# Fitting a helical minibinder to a Spirosoma response regulator

A tryptophan, side by side with a tyrosine on a helix, marks the binding site on this Spirosoma response regulator. A second target helix contributes another tyrosine, an isoleucine and a leucine.

Target, possibly one domain of the protein: MKLTGHSISSRTASKPVRIFLVEDNEDQGTLIQKIVQQSLPNVQVIWARSPKEALVQLDAWTYQEWEIPKLILMDLYMPDRIDGLALLEYIKNMPFPLGQVPVVTFSSSDNSADILKTYELGASSYLKKPVDYDQWLLYFQTLGSYWLETVTLPANRYRL

Starting binder: GKAARIVRKGLRKIRKNAKKLSKKEIKKQFRRLRVEVYKAAKEEVDEEEVEILIEPLFPQIKKAERILLAEKEKQ

Predicted starting complex, target first:
């Protein structure tokens, strides 16, 4: 499947933590995969390059609950914010467990109305896209700690 | 800070009322809490620092939401 064409995770022997990335910019998606590999080596990135690809993958996971990601990272603009907001709404209306997966939106925009709308639709958090690689590294280390550390530690309540 | 106080007060209020609320109503209360916290953060710090301020707060909100919904499921 083209969604996994950049998978470094194919070499993991145990059940890796999965992140679902929805990003239509090839350079940004490649950068994020590289940063995750560097910052969070036990994490597999599943990358959808469009809302349409994301919908196909999300629907497939309704039949594969053991494959569901622990975190969804999505660009708000794909290419427009209406596309990102529509996908977010779709995810959050999906039945348990997919509707409960935390979604962090990524955006270059500081538009407070758009950010506020994502929280109204159920986004778990928002991240302004940093401008350089070191800021991306720091952000992923922090996000990994908050959203993924509970998966890698035994008996954490967030794993429910 | 103001945003952190809103989180604490909001979580307490939702927990106190949870037995009277449906799962759908509980989810709605948590979405409203996130909106309120974001608005408070915008008043508390400059625009570029809002994300830094709320970054540790929103995982706490999500954790409380999951716990409360799981408790509701047992009923």
């Amino acid at each position: 499947m083209k969604l996994t064409g950049h998978s470094i995770s194919s070499r993991t022997a145990s059940k890796p933590v999965r992140i679902f990335l929805v990003e239509d910019n090839e350079d940004q998606g490649t950068l994020i995969q590289k940063i995750v590999q560097q910052s969070l080596p036990n994490v597999q990135v599943i990358w959808a390059r469009s809302p349409k690809e994301a919908l196909v993958q999300l629907d497939a996971w309704t039949y594969q609950e053991w494959e569901i990601p622990k975190l969804i990272l999505m660009d708000l603009y794909m290419p427009d914010r209406i596309d990102g907001l529509a996908l977010l709404e779709y995810i959050k209306n999906m039945p348990f467990p997919l509707g409960q997966v935390p979604v962090v939106t990524f955006s270059s925009s500081d538009n407070s109305a758009d950010i506020l709308k994502t929280y109204e639709l159920g986004a778990s958090s928002y991240l302004k896209k940093p401008v350089d690689y070191d800021q991306w590294l720091l952000y992923f280390q922090t996000l990994g700690s908050y959203w993924l550390e509970t998966v890698t530690l035994p008996a954490n309540r967030y794993r429910l | 800070g103001k945003a952190a106080r809103i989180v604490r007060k909001g979580l307490r209020k939702i927990r106190k009322n949870a037995k009277k609320l449906s799962k759908k109503e509980i989810k709605k209360q948590f979405r409203r809490l996130r909106v309120e916290v974001y608005k408070a953060a915008k008043e508390e710090v400059d625009e570029e620092e809002v994300e830094i301020l709320i970054e540790p707060l929103f995982p706490q909100i999500k954790k409380a939401e999951r716990i409360l919904l799981a408790e509701k499921e047992k009923q």

The 75-residue binder meets the site with its second and third helices. Mutations are always in the binder, and every residue numbered above 75 is the target's. All structures and effects on binding come from a prediction model's assessment of the interface, not from measurement. Each candidate is built from and compared with the reference, the best design so far.

1. The mutation p.Lys62Thr replaces a third-helix lysine that touches Trp147 and hydrogen-bonds to the Gln100 backbone, but lies near the target's Lys92. The predicted effect is strongly positive, and this becomes the reference. Thr62 rests against Pro102 and Trp147, and the binder shifts, bonding Arg34 and Arg66 to the target backbone. Relief of charge repulsion and a closer fit are plausible causes.

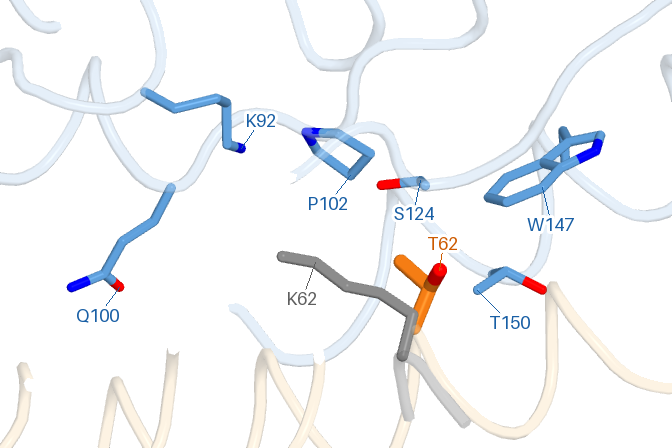
The p.Lys62Thr site, with the old side chain gray, the new one orange, and target residues including Lys92, Pro102 and Trp147 blue. These views use one predicted model apiece and draw its polar contacts as dashes; the description keeps to bonds found in a majority of the models.

2. In p.Glu55Gln + p.Arg66Asn, the outgoing glutamate touches Tyr146, while the arginine meets Pro102 and the Val151 backbone. The candidate is predicted to bind more tightly, and both mutations are kept. Gln55 adds contact with Thr142; Asn66 touches Pro154 and bonds to the Gln100 backbone. Neutral amides may suit this largely uncharged surface, though neither can be credited alone.

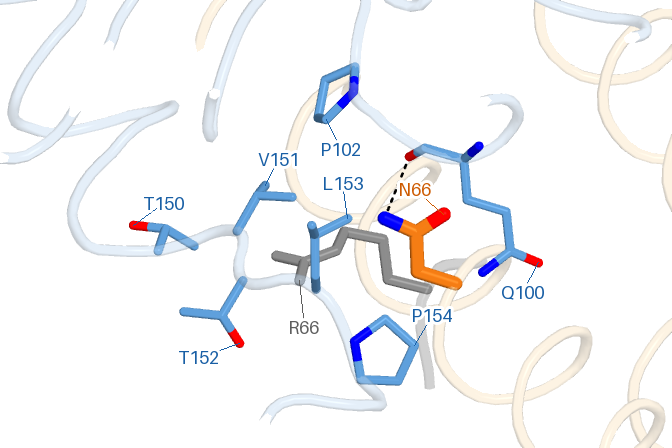
The p.Arg66Asn site with target Gln100, Pro102, Val151 and Pro154.

3. Next, p.Tyr38Ser + p.Pro56Trp alters both contacting helices. Tyr38 lies across Ile115, Leu116 and Tyr119 and bonds to Ser112, while Pro56 sits against Tyr146. The model finds this candidate far less likely to bind, and it is dropped. It cannot be placed reliably, so its contacts are unknown. Losing the ring at 38, adding bulk at 56, or both could be responsible.

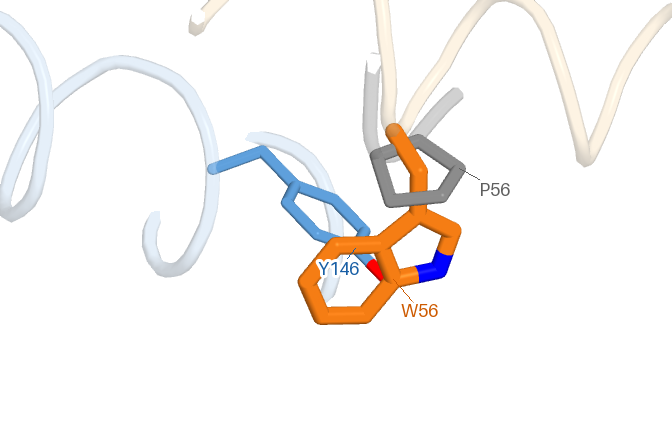
The p.Pro56Trp mutation laid onto the reference pose beside target Tyr146.

4. The pair p.Pro56Tyr + p.Pro59Tyr exchanges prolines that both touch Tyr146, with Pro59 also meeting Trp147. Predicted binding is much weaker, so the reference stands. Tyr56 only grazes the target, whereas Tyr59 keeps the proline's partners and adds Leu153. The binder shifts and Tyr38 loses its bond to Ser112, suggesting that the new rings are too large here.

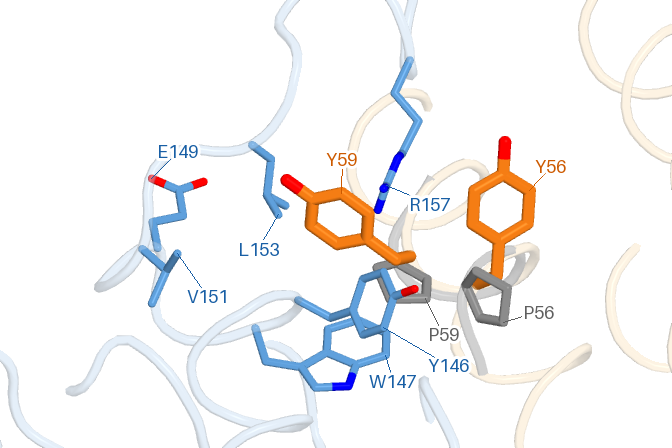
The p.Pro56Tyr + p.Pro59Tyr sites with target Tyr146, Trp147, Leu153 and Arg157.

5. With p.Arg31Lys + p.Pro56Glu, the binder gives up a second-helix arginine spanning Glu120, Leu121 and Gly122, and the proline against Tyr146. The candidate is inferior by the score and is set aside. Lys31 reaches only Gly122, while Glu56 still meets Tyr146. Reduced packing at 31, or a charge beside an aromatic ring, may outweigh Gln55's new hydrogen bonds to Ser125 and Trp147.

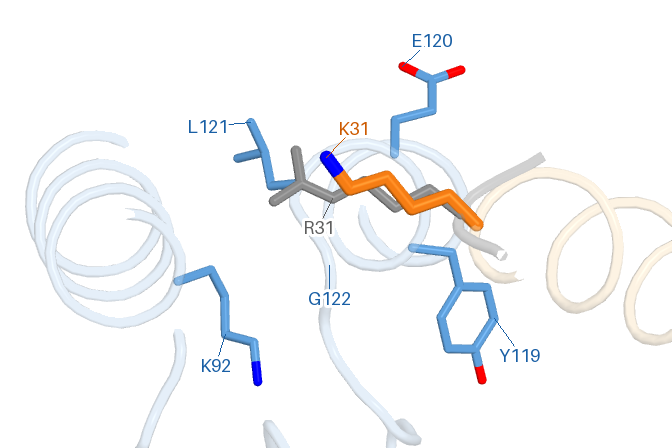
The p.Arg31Lys site with target Glu120, Leu121 and Gly122.

6. In p.Ile54Leu + p.Pro56Glu, the same change beside Tyr146 accompanies replacement of an isoleucine that brushes Tyr119. The predicted effect is negative, and neither is kept. Leu54 remains peripheral, and Glu56 hardly reaches Tyr146. Suspicion falls on the glutamate shared with the previous candidate, although it is not tested alone.

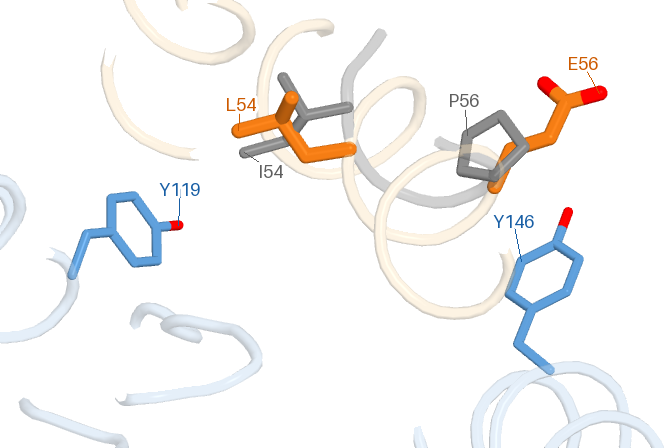
The p.Ile54Leu + p.Pro56Glu sites with target Tyr119 and Tyr146.

7. The mutations p.Glu51Leu + p.Ala70Thr lie toward opposite ends of the third helix, where Glu51 touches Leu127 and Ala70 touches Pro154. By the model, this candidate is more likely to bind, and it becomes the reference. Leu51 settles against Ile115, while Thr70 meets Phe96 and hydrogen-bonds to Gln100. A better hydrophobic match at one end and a polar anchor at the other may both contribute.

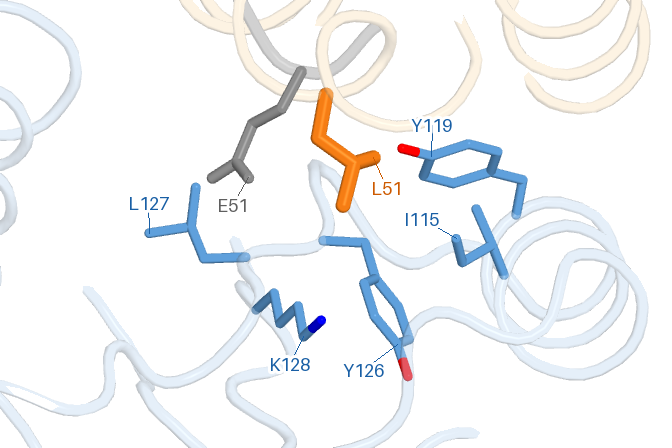
The p.Glu51Leu site with target Ile115, Tyr126 and Leu127.

8. At the center, p.Phe58Arg + p.Pro59Thr replaces a ring lying against Tyr119 and Ser125 and the proline against Tyr146 and Trp147. The candidate is predicted to bind more weakly and is discarded. Both new residues retain those partners, and Arg58 bonds to Tyr119, but Arg34 loses its bond to the Ser124 backbone. Burying a charge among aromatics may cost more than the new hydrogen bonds repay.

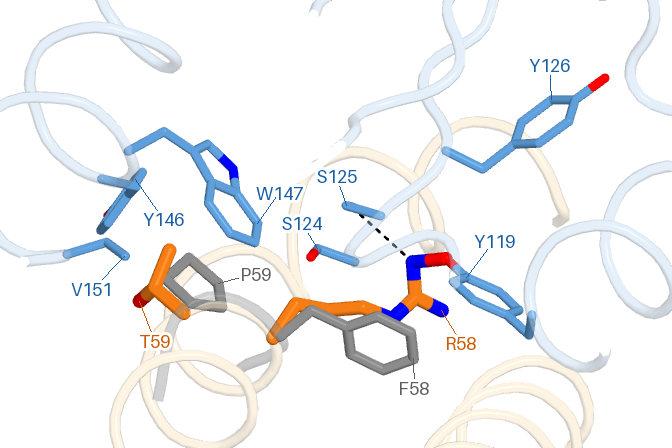
The p.Phe58Arg + p.Pro59Thr sites with target Tyr119, Ser125, Tyr146 and Trp147.

9. The pair p.Tyr38Phe + p.Lys63Arg removes the hydroxyl that bonds to Ser112 and changes a lysine skimming Thr150 and Val151. The predicted effect is neutral, leaving the reference in place. Phe38 preserves the ring's packing and Arg63 bonds to the Thr150 backbone, while Asn66 loses its bonds to Gln100. The hydroxyl appears dispensable, though gains and losses could be cancelling.

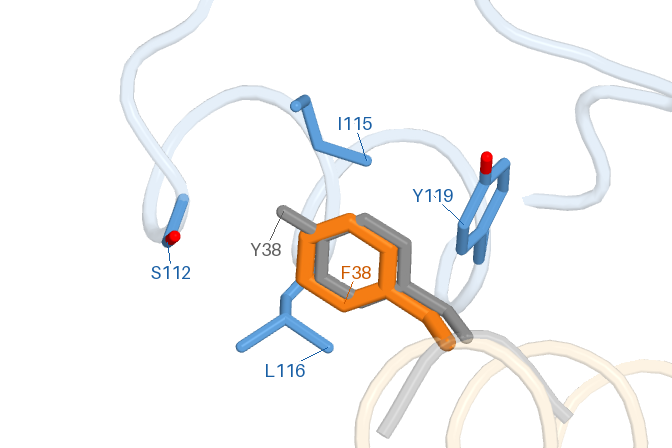
The p.Tyr38Phe site with target Ser112, Ile115, Leu116 and Tyr119.

10. In p.Pro56Tyr + p.Leu69Tyr, tyrosines replace the proline against Tyr146 and a leucine against Gln100. Binding is less likely, by the model, and the reference holds. Tyr56 keeps Tyr146 and Tyr69 adds Phe96, but Gln55 leaves Tyr146 and Glu47 loses a bond to Ser112. Bulk at 56 may again disturb the surrounding fit.

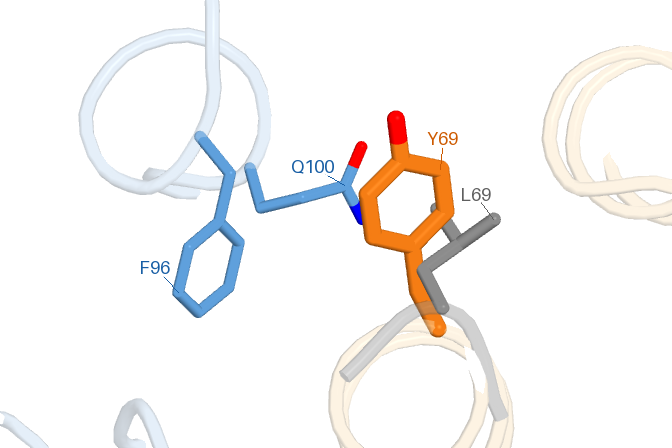
The p.Leu69Tyr site with target Phe96 and Gln100.

11. With p.Tyr38Ser + p.Ile54Phe, the changes fall on the ring covering Ile115, Leu116 and Tyr119 and on an isoleucine now resting against Tyr119. The predicted effect is strongly negative, and both are rejected. Ser38 retains only Tyr119, Phe54 finds no stable partner, and Leu51 loses Ile115. Since phenylalanine is tolerated at 38, the missing ring is the likeliest cause.

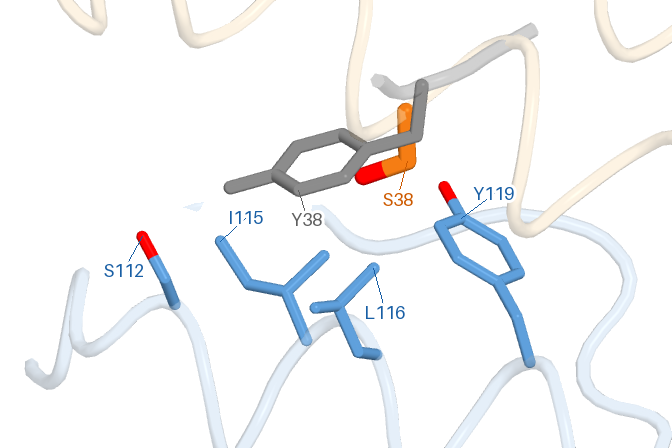
The p.Tyr38Ser site with target Ser112, Ile115, Leu116 and Tyr119.

12. The candidate p.Leu51Phe + p.Pro59Asp enlarges the leucine on Ile115 and replaces the proline touching Tyr146 and Trp147 with an acid. It is far inferior by the score and goes no further. Phe51 moves to Tyr126, Leu127, Tyr139 and Leu143, Asp59 lacks the Trp147 contact, and Tyr38 parts from Ser112. The carboxylate probably suits the aromatic patch poorly, and the larger ring may pull the binder out of position.

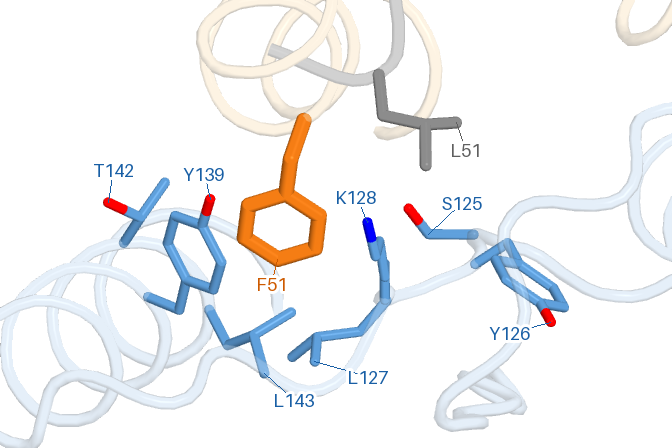
The p.Leu51Phe site with target Tyr126, Leu127, Tyr139 and Leu143.

13. In p.Lys27Arg + p.Tyr38Phe, a lysine just within reach of Lys92 changes along with the tyrosine bonded to Ser112. Predicted binding is about the same, and the reference stays. Arg27 remains marginal, while Phe38 covers the same surface without the hydrogen bond. This strengthens the inference that the ring matters more than its hydroxyl.

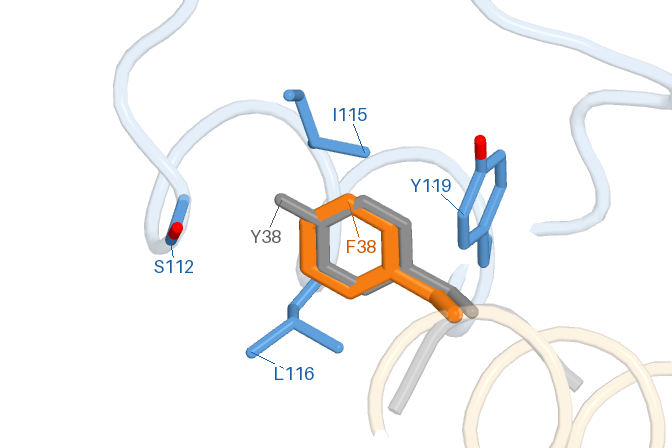
Target Ser112, Ile115, Leu116 and Tyr119 around p.Tyr38Phe.

14. The pair p.Phe58Met + p.Pro59Ala revisits the ring against Tyr119 and Ser125 and the proline against Tyr146 and Trp147. The candidate is predicted to bind more tightly and becomes the reference. Those contacts persist, Met58 adds Trp147, and Ile52 gains Tyr139. A flexible hydrophobic chain beside a small one may fit the aromatics more closely. Gln55 also bonds to Ser125 and Trp147, but it does so in candidates 5 and 8 too, so those bonds alone cannot explain the gain.

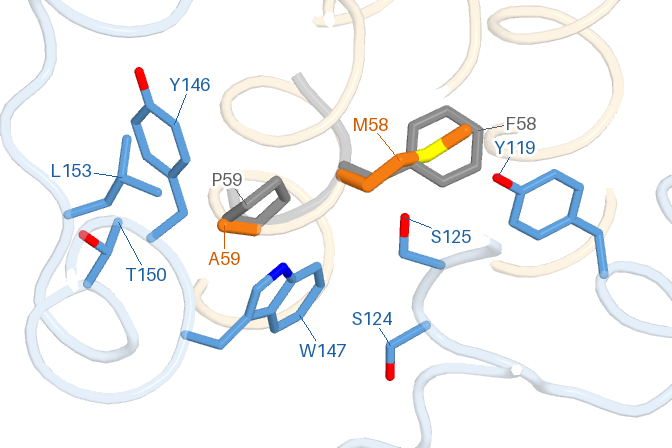
The p.Phe58Met + p.Pro59Ala sites with target Tyr119, Ser125, Tyr146 and Trp147.

15. At the rim, p.Glu47Gln + p.Gln60Trp changes a glutamate that now only grazes Ser112 and a glutamine with no consistent partner. The candidate is about equal by the score and is not adopted. Gln47 bonds to the Asp110 backbone and Trp60 reaches Leu160, contacts perhaps too exposed to add much.

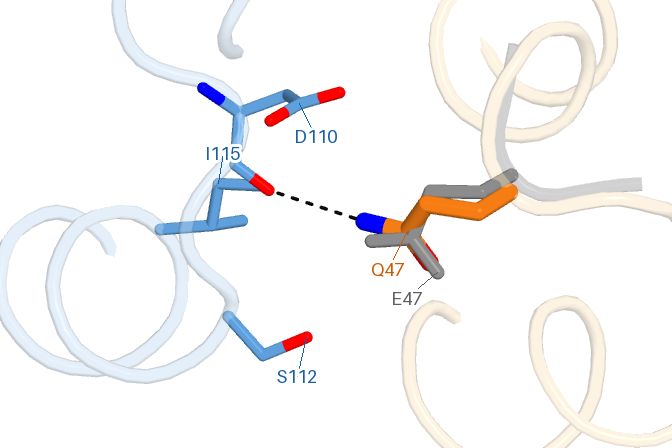
The p.Glu47Gln site with target Asp110, Ser112 and Ile115.

16. The single mutation p.Leu53Tyr replaces a third-helix leucine that makes no lasting contact with the target. The model finds binding about as likely as before, and the reference is unchanged. Tyr53 does not engage the target either, which probably explains the indifference.

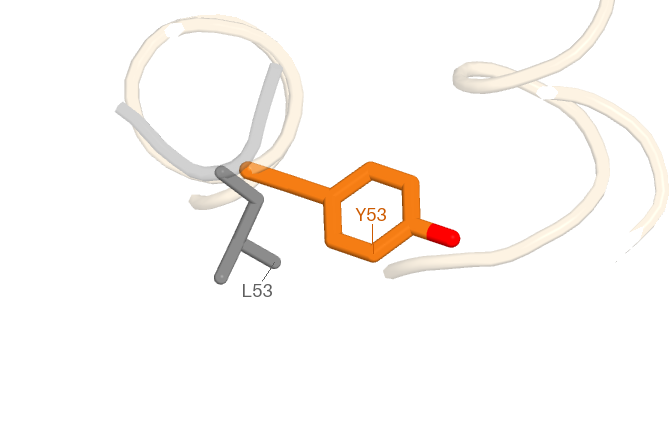
The p.Leu53Tyr site, with no target residue near enough to draw.

The best design overall is candidate 14, which has a confidently modelled interface and is predicted to bind much more tightly than the start. It carries p.Glu51Leu + p.Glu55Gln + p.Phe58Met + p.Pro59Ala + p.Lys62Thr + p.Arg66Asn + p.Ala70Thr.

Final binder: GKAARIVRKGLRKIRKNAKKLSKKEIKKQFRRLRVEVYKAAKEEVDEEEVLILIQPLMAQITKAENILLTEKEKQ

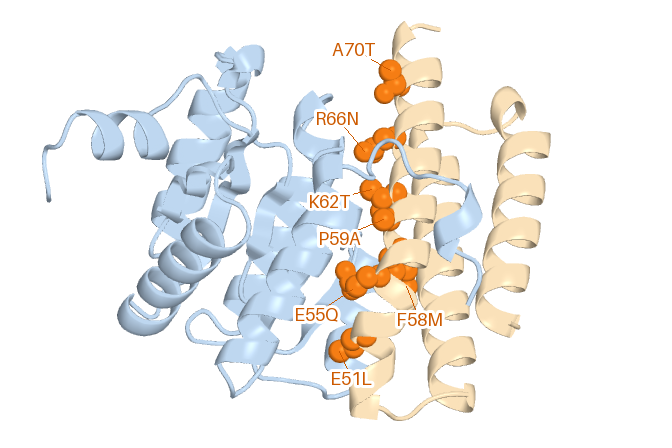
The final complex, with the target pale blue, the binder pale orange and side chains that differ from the start as orange spheres.

On the binder's second helix, the predictions favor an aromatic ring at 38, either tyrosine or phenylalanine, over the target's Ile115, Leu116 and Tyr119, with Arg31 and Arg34 bonding to nearby target backbone. On the third helix, they favor compact or flexible uncharged residues around Tyr146 and Trp147: proline at 56, methionine at 58, alanine at 59 and threonine at 62. Leucine at 51 extends the hydrophobic contact, while Gln55, Asn66 and Thr70 supply neutral hydrogen bonds. Only the gain from Thr62 is isolated; the others come in pairs.

The predictions argue against lysine at 62 near the target's Lys92 and, from paired mutations, against serine at 38, arginine at 58, and large rings or acids at 56 and 59. Extra contacts at the rim bring no clear predicted benefit by themselves.